Interviewer: The target is DNA-directed RNA polymerase subunit Rpo5 from Nitrosopumilus maritimus: MATKKNQILVPDHIYVPKHEIISKTEAEEVLKKYNCKPTELPLIFVNDPAILGLGVKPGDMIKITRKSPTAGEGLYYRYVVEV

The starting binder is a nanobody, numbered sequentially along its chain: EVQLVESGGRLVRTGGSLRLSCAASGFTFILYTVGWFRQAPGKEREVVAAIEPFFGNTWHADSVKGRFTISRDNAKNTVYLQMNSLKPEDTAVYYCAATQFETFSEEYVKYWGQGTQVTVSS

Folding the sequences together gives this model.
């Protein structure tokens, strides 16, 4: 069954971001920083093509690093959920 | 209770400018991708612009790129749409929307605002 996706968000400034599973300790620090439950974070499905090669499981947290040509790095966090 | 409340929609002339605001409450705003859809009479709702959490990368539809600018103020839990060089085809109800997912499309939106009418006259 094909999922209909009329429009997919692509940032105006695009570099291929690095996706990595972070440790339980680092994940707990992220949750403390934002004072939130894991399911309140930005989410990513376990079958998302961006993370398929990482061997992730639901409940893992992904750190996404996006570099800017103007010298900054952007850090994003997503919590892995089942489809 | 979760709320997204749009404001700022009104009648403006072609070539005019307008700023829309969307005030959010009841959820952790800084963790969501937020943005704007619009629906003109008799047309499907379409994505206009979106802004990601954290680093704040933006996306704008080709039809508005260079004319519209999305921004967010996380301290005020508010997202804005600055609309310049308005054209009659920009006439629509503009909806604020929020999602936890990277894809900013209708099927992934978790919270919708009620909409604000923008009318661009010649």
């Amino acid at each position: 069954m094909a999922t209909k996706k009329n429009q997919i968000l692509v940032p105006d400034h695009i570099y291929v971001p690095k996706h990595e599973i972070i440790s339980k300790t680092e994940a707990e620090e992220v949750l403390k920083k934002y004072n939130c439950k894991p399911t309140e974070l930005p989410l990513i499905f376990v079958n998302d093509p961006a993370i398929l090669g990482l061997g992730v499981k639901p409940g893992d947290m992904i750190k996404i690093t996006r570099k800017s040509p103007t010298a900054g790095e952007g850090l994003y966090y997503r919590y892995v959920v089942e489809v | 209770e979760v709320q997204l409340v749009e404001s700022g929609g009104r009648l403006v002339r072609t070539g005019g400018s307008l700023r829309l605001s969307c005030a959010a409450s009841g959820f952790t705003f800084i963790l969501y991708t937020v943005g704007w859809f619009r629906q003109a009479p008799g047309k499907e709702r379409e994505v206009v612009a979106a802004i990601e959490p954290f680093f704040g990368n933006t996306w704008h539809a080709d039809s508005v790129k260079g004319r519209f600018t999305i921004s967010r103020d996380n301290a005020k839990n508010t997202v804005y749409l600055q609309m310049n060089s308005l054209k009659p085809e920009d006439t629509a109800v503009y909806y604020c929307a929020a999602t936890q997912f990277e894809t900013f499309s209708e099927e992934y939106v978790k919270y919708w605002g009620q909409g604000t009418q923008v009318t661009v006259s010649s």

Designer: All structures and binding effects here are computed predictions, not experimental measurements.

Interviewer: In CDR2, binder F55 rests against target G74 and Y76. What does F55S do?

Designer: It is predicted to diminish binding, so the starting design remains the parent, the base for further substitutions. The variant has no reliable pose, but small, polar serine probably cannot cover the surface that the ring does.

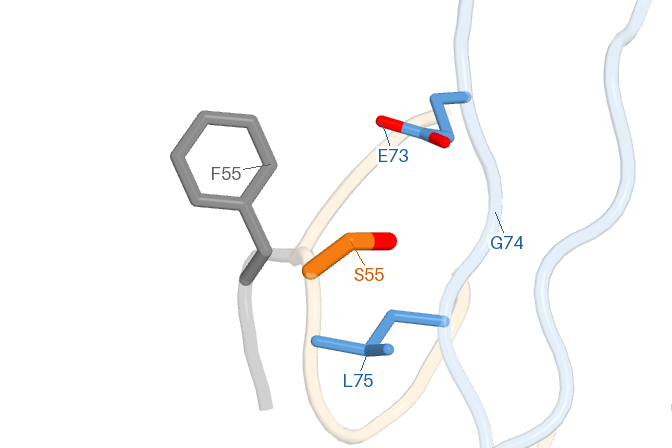
F55S near target E73, G74 and L75, with the old side chain gray, the new one orange and target residues blue. Dashes in these pictures mark polar contacts in a single prediction; the description keeps to bonds found in a majority of the models.

Interviewer: Binder E102, in CDR3, only grazes target L9, R66 and R78. How does E102P fare?

Designer: The modelled interaction gets stronger, and this variant becomes the parent. The proline packs against target I44 and R78. Binder F55 gains target R66 and binder F101 gains target V81, while binder L31 loses target C36 and binder E52 loses target Y76. Proline restricts the backbone, which may hold the loop in a shape that suits this surface.

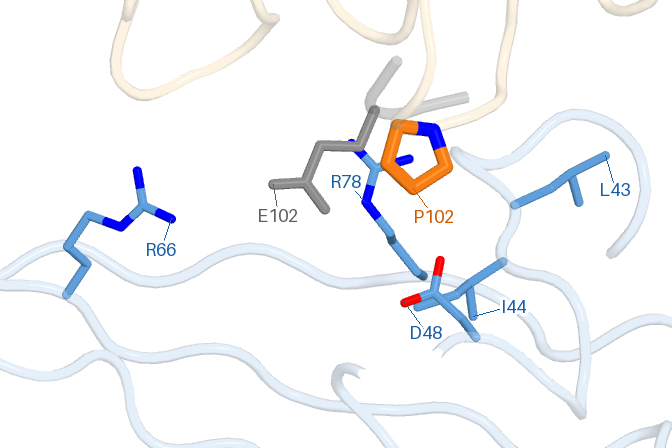
E102P with target L43, I44, D48, R66 and R78.

Interviewer: Next door, binder F101 touches target L43, I44, F45 and V81. What about F101W?

Designer: It is predicted to diminish binding sharply, and the parent stays. No dependable pose emerges. Tryptophan's double ring may be too bulky to fit against this hydrophobic patch.

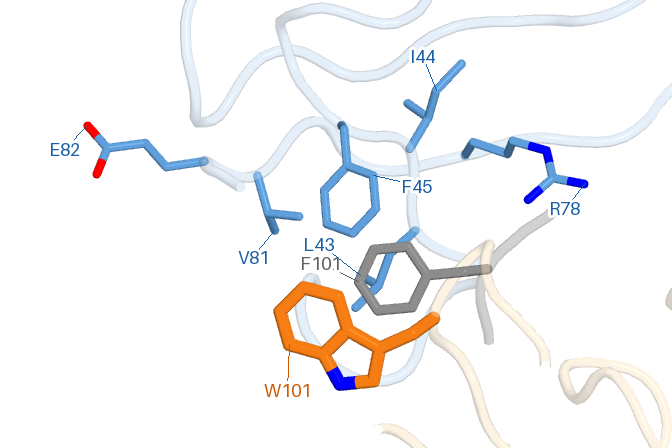
F101W with target L43, I44, F45, R78, V81 and E82.

Interviewer: Binder T103, also in CDR3, makes no consistent target contact. What happens with T103Y?

Designer: This substitution is predicted to boost binding and is carried forward. The tyrosine lies against target F45 and D48, hydrogen bonding to D48 and to the backbone of F45. Its longer reach probably lets it offer both a ring and a polar group where threonine falls short.

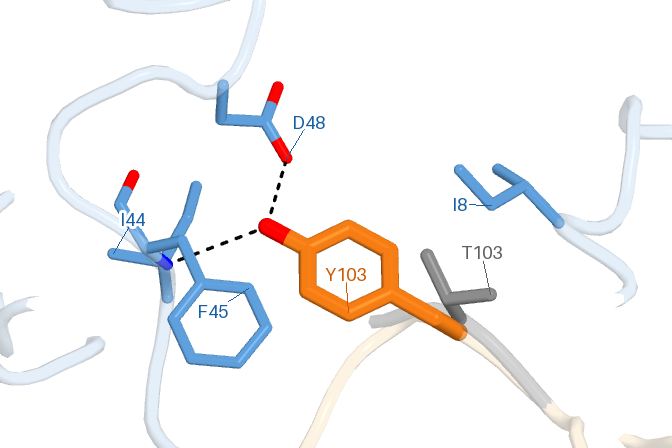
T103Y with target I8, I44, F45 and D48.

Interviewer: And F104L, where the binder's CDR3 phenylalanine just brushes target Q7?

Designer: The modelled interaction gets weaker, so the parent keeps F104. The leucine and binder A50 meet target L9, among other gains, but binder Y103 loses its packing and hydrogen bond with target D48, and binder F55 loses target L75. The phenylalanine may help position its neighbor despite touching little itself.

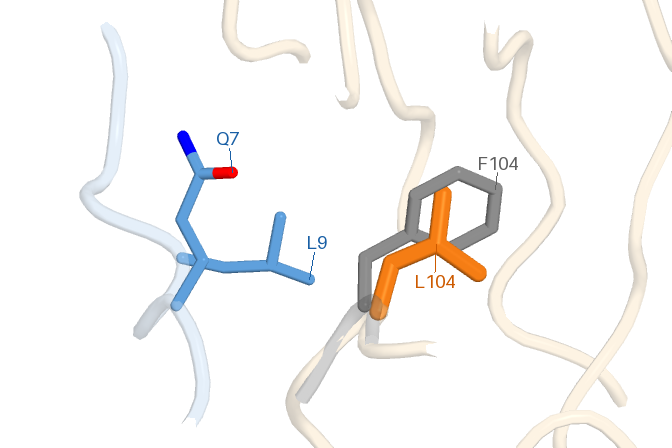
F104L with target Q7 and L9.

Interviewer: In this parent, binder F101 sits on target L43, F45 and V81. What does F101I give?

Designer: A much weaker modelled interaction, and the variant is dropped. The pose shifts, isoleucine retains only target F45, and binder Y103 stops packing against target F45 and D48. New framework contacts with target M1 do not compensate. Isoleucine is hydrophobic, but branching next to the backbone may give it an unsuitable shape.

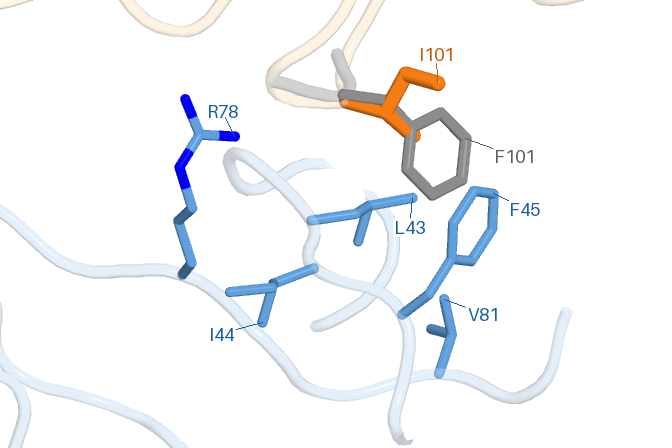
F101I with target L43, I44, F45, R78 and V81.

Interviewer: What if that same ring gives way to glutamate, in F101E?

Designer: That is predicted to diminish binding greatly, leaving the parent unchanged. The binder cannot be placed with confidence. Burying a charge against nonpolar side chains is probably costly.

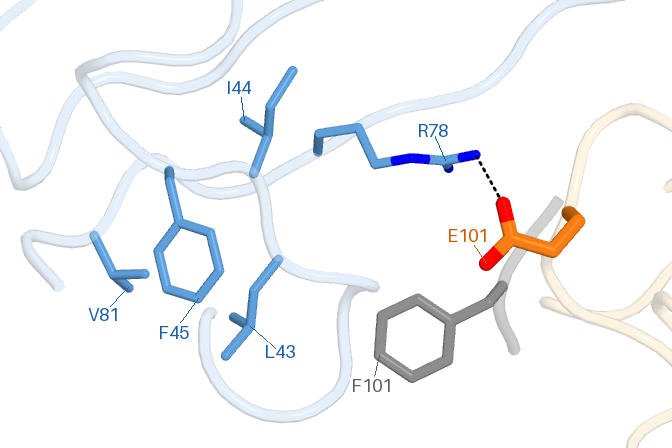
F101E with target L43, I44, F45, R78 and V81.

Interviewer: And alanine at that position, F101A?

Designer: The modelled interaction gets far weaker, again without a trustworthy pose, so phenylalanine stays. A methyl group is presumably too small to span target L43, F45 and V81.

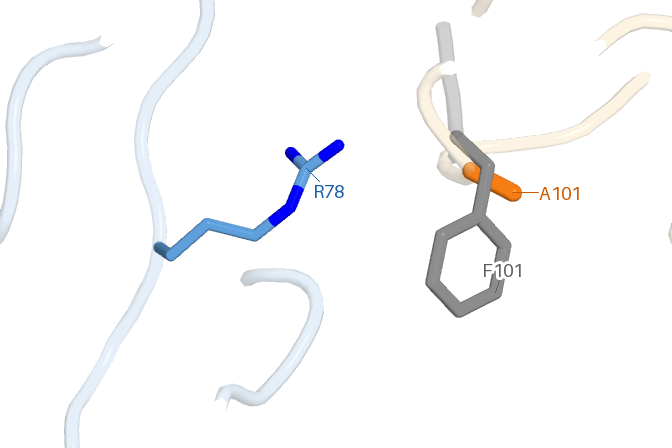
F101A with target R78.

Interviewer: Binder P53, in CDR2, lightly touches target R78. How does P53D turn out?

Designer: It is predicted to diminish binding substantially and is not kept. Aspartate does form a salt bridge with target R78, but the pose moves and binder F55 loses target G74 and L75. Proline may shape the loop so that this ring can pack, which could matter more than a charge pair.

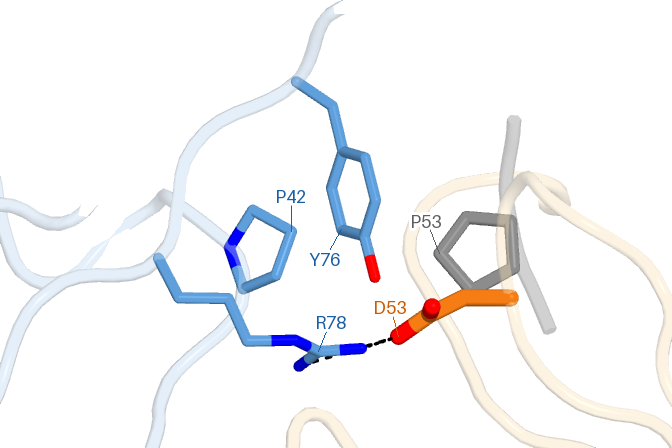
P53D with target P42, Y76 and R78.

Interviewer: In CDR3, binder Q100 hydrogen bonds to the backbone of target T39 and L41 and packs against target L43. Its own backbone bonds to target R78 and the L43 backbone. What follows from Q100K?

Designer: The modelled interaction weakens, and the parent keeps glutamine. In a shifted pose, lysine preserves those contacts except the bond to target L41. An amide can both donate and accept hydrogen bonds, so it probably matches this backbone better than lysine's amine, which only donates.

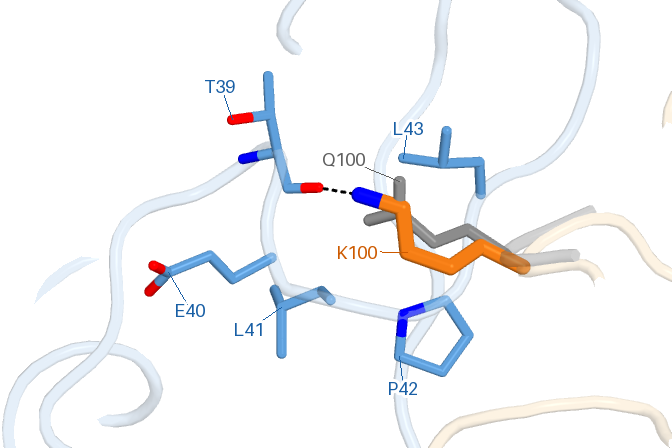
Q100K with target T39, E40, L41, P42 and L43.

Interviewer: Binder F55 now lies against target R66, G74, L75 and Y76, with a hydrogen bond from its backbone to that arginine. What about F55E?

Designer: It is predicted to diminish binding, so it is set aside. Glutamate only skims target Y76 and forms no salt bridge with target R66. Together with the serine variant, this suggests that the site favors a broad nonpolar side chain.

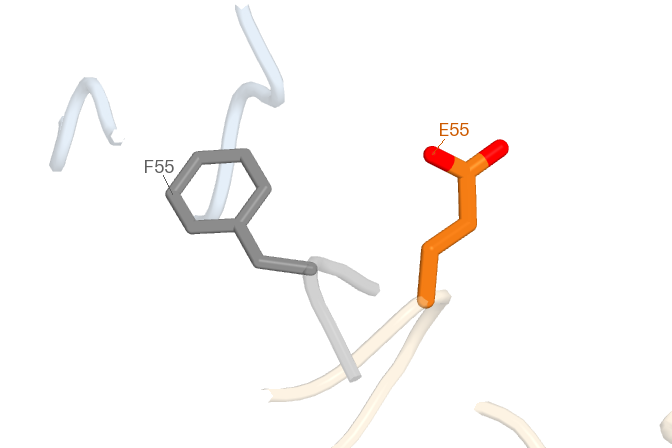
F55E, with no target residue near enough to be drawn.

Interviewer: In CDR1, binder L31 contacts target P42. What is the effect of L31F?

Designer: The modelled interaction gets much stronger, making this the new parent. Phenylalanine keeps target P42 and adds target Y34, E40 and L41, while binder F101 picks up target I44. The larger, flat ring seems to fill a surface that leucine only partly covers.

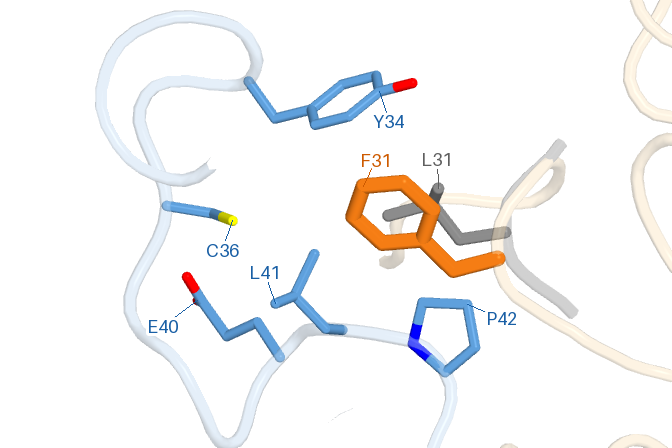
L31F with target Y34, C36, E40, L41 and P42.

Interviewer: With binder F101 now touching target L43, I44, F45 and V81, how does F101A do in this parent?

Designer: It is again predicted to diminish binding severely and is discarded. The binder adopts a different pose, with alanine merely grazing target R78. The added CDR1 packing apparently cannot replace what CDR3 loses.

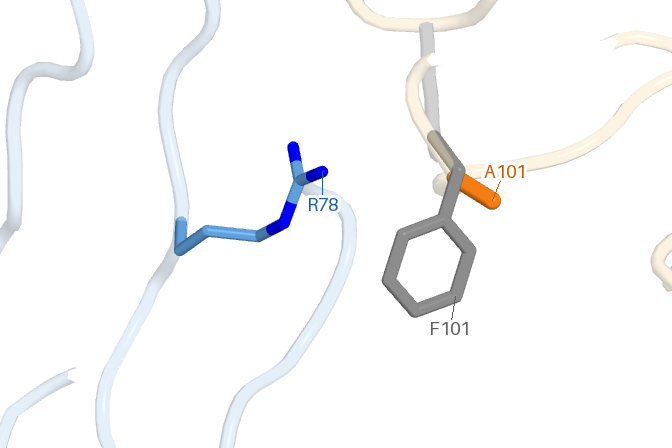
F101A in the parent carrying L31F, with target R78.

Interviewer: Binder Y108, in CDR3, leans on target F45. What does Y108F change?

Designer: Predicted binding is about the same, and the parent keeps tyrosine. The new ring still meets target F45, suggesting that the hydroxyl is dispensable. The pose shifts, with binder F31 and P53 gaining contacts while binder F55 loses target I64 and T65.

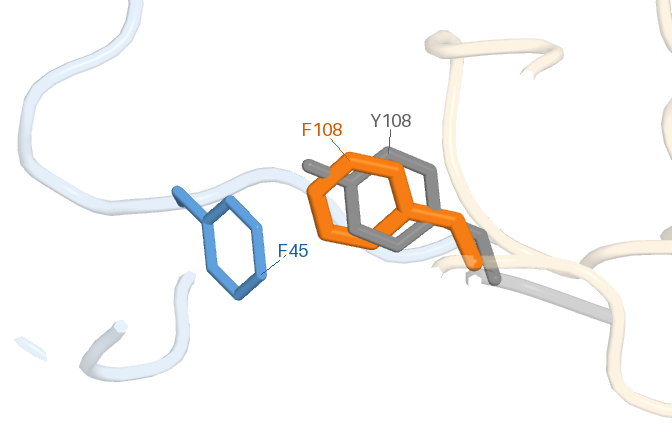
Y108F with target F45.

Interviewer: And F101L, replacing the binder ring that covers target L43, I44, F45 and V81?

Designer: The modelled interaction is essentially unchanged, so the parent stands. Leucine holds target L43 and F45 in a shifted pose. Like phenylalanine, it branches farther from the backbone than isoleucine, which may explain why it is tolerated. New framework contacts, including a salt bridge from binder E44 to target K5, could also contribute.

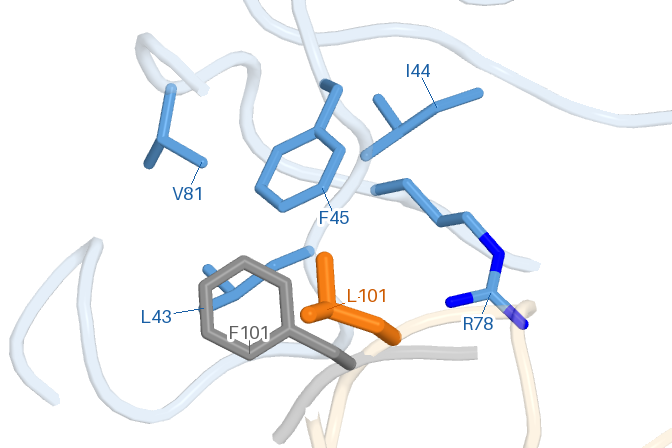
F101L with target L43, I44, F45, R78 and V81.

Interviewer: Which design comes out best overall?

Designer: The one carrying L31F/E102P/T103Y. Its interface is modelled with confidence, and the substitutions together are predicted to boost binding greatly over the start: EVQLVESGGRLVRTGGSLRLSCAASGFTFIFYTVGWFRQAPGKEREVVAAIEPFFGNTWHADSVKGRFTISRDNAKNTVYLQMNSLKPEDTAVYYCAATQFPYFSEEYVKYWGQGTQVTVSS

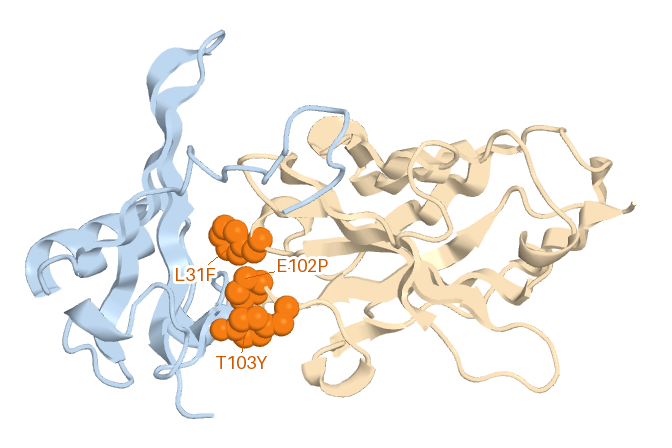
The final complex, with the target pale blue, the binder pale orange and the L31F/E102P/T103Y side chains as orange spheres.

Interviewer: What does this target want from a binder?

Designer: The predictions favor a CDR3 that follows the target from T39 to D48. On the binder, that means glutamine at 100 to hydrogen bond with the target backbone, phenylalanine or leucine at 101 for the hydrophobic patch, proline at 102, tyrosine at 103 to reach target F45 and D48, and tyrosine or phenylalanine at 108. They also favor phenylalanine at binder 31, against target Y34 and P42, and at binder 55, against target R66 and Y76.

They disfavor tiny, charged, oversized or beta-branched replacements at binder 101, serine or glutamate at 55, and lysine at 100. They also favor keeping binder P53 and F104, which touch little but may position the residues that carry the interface.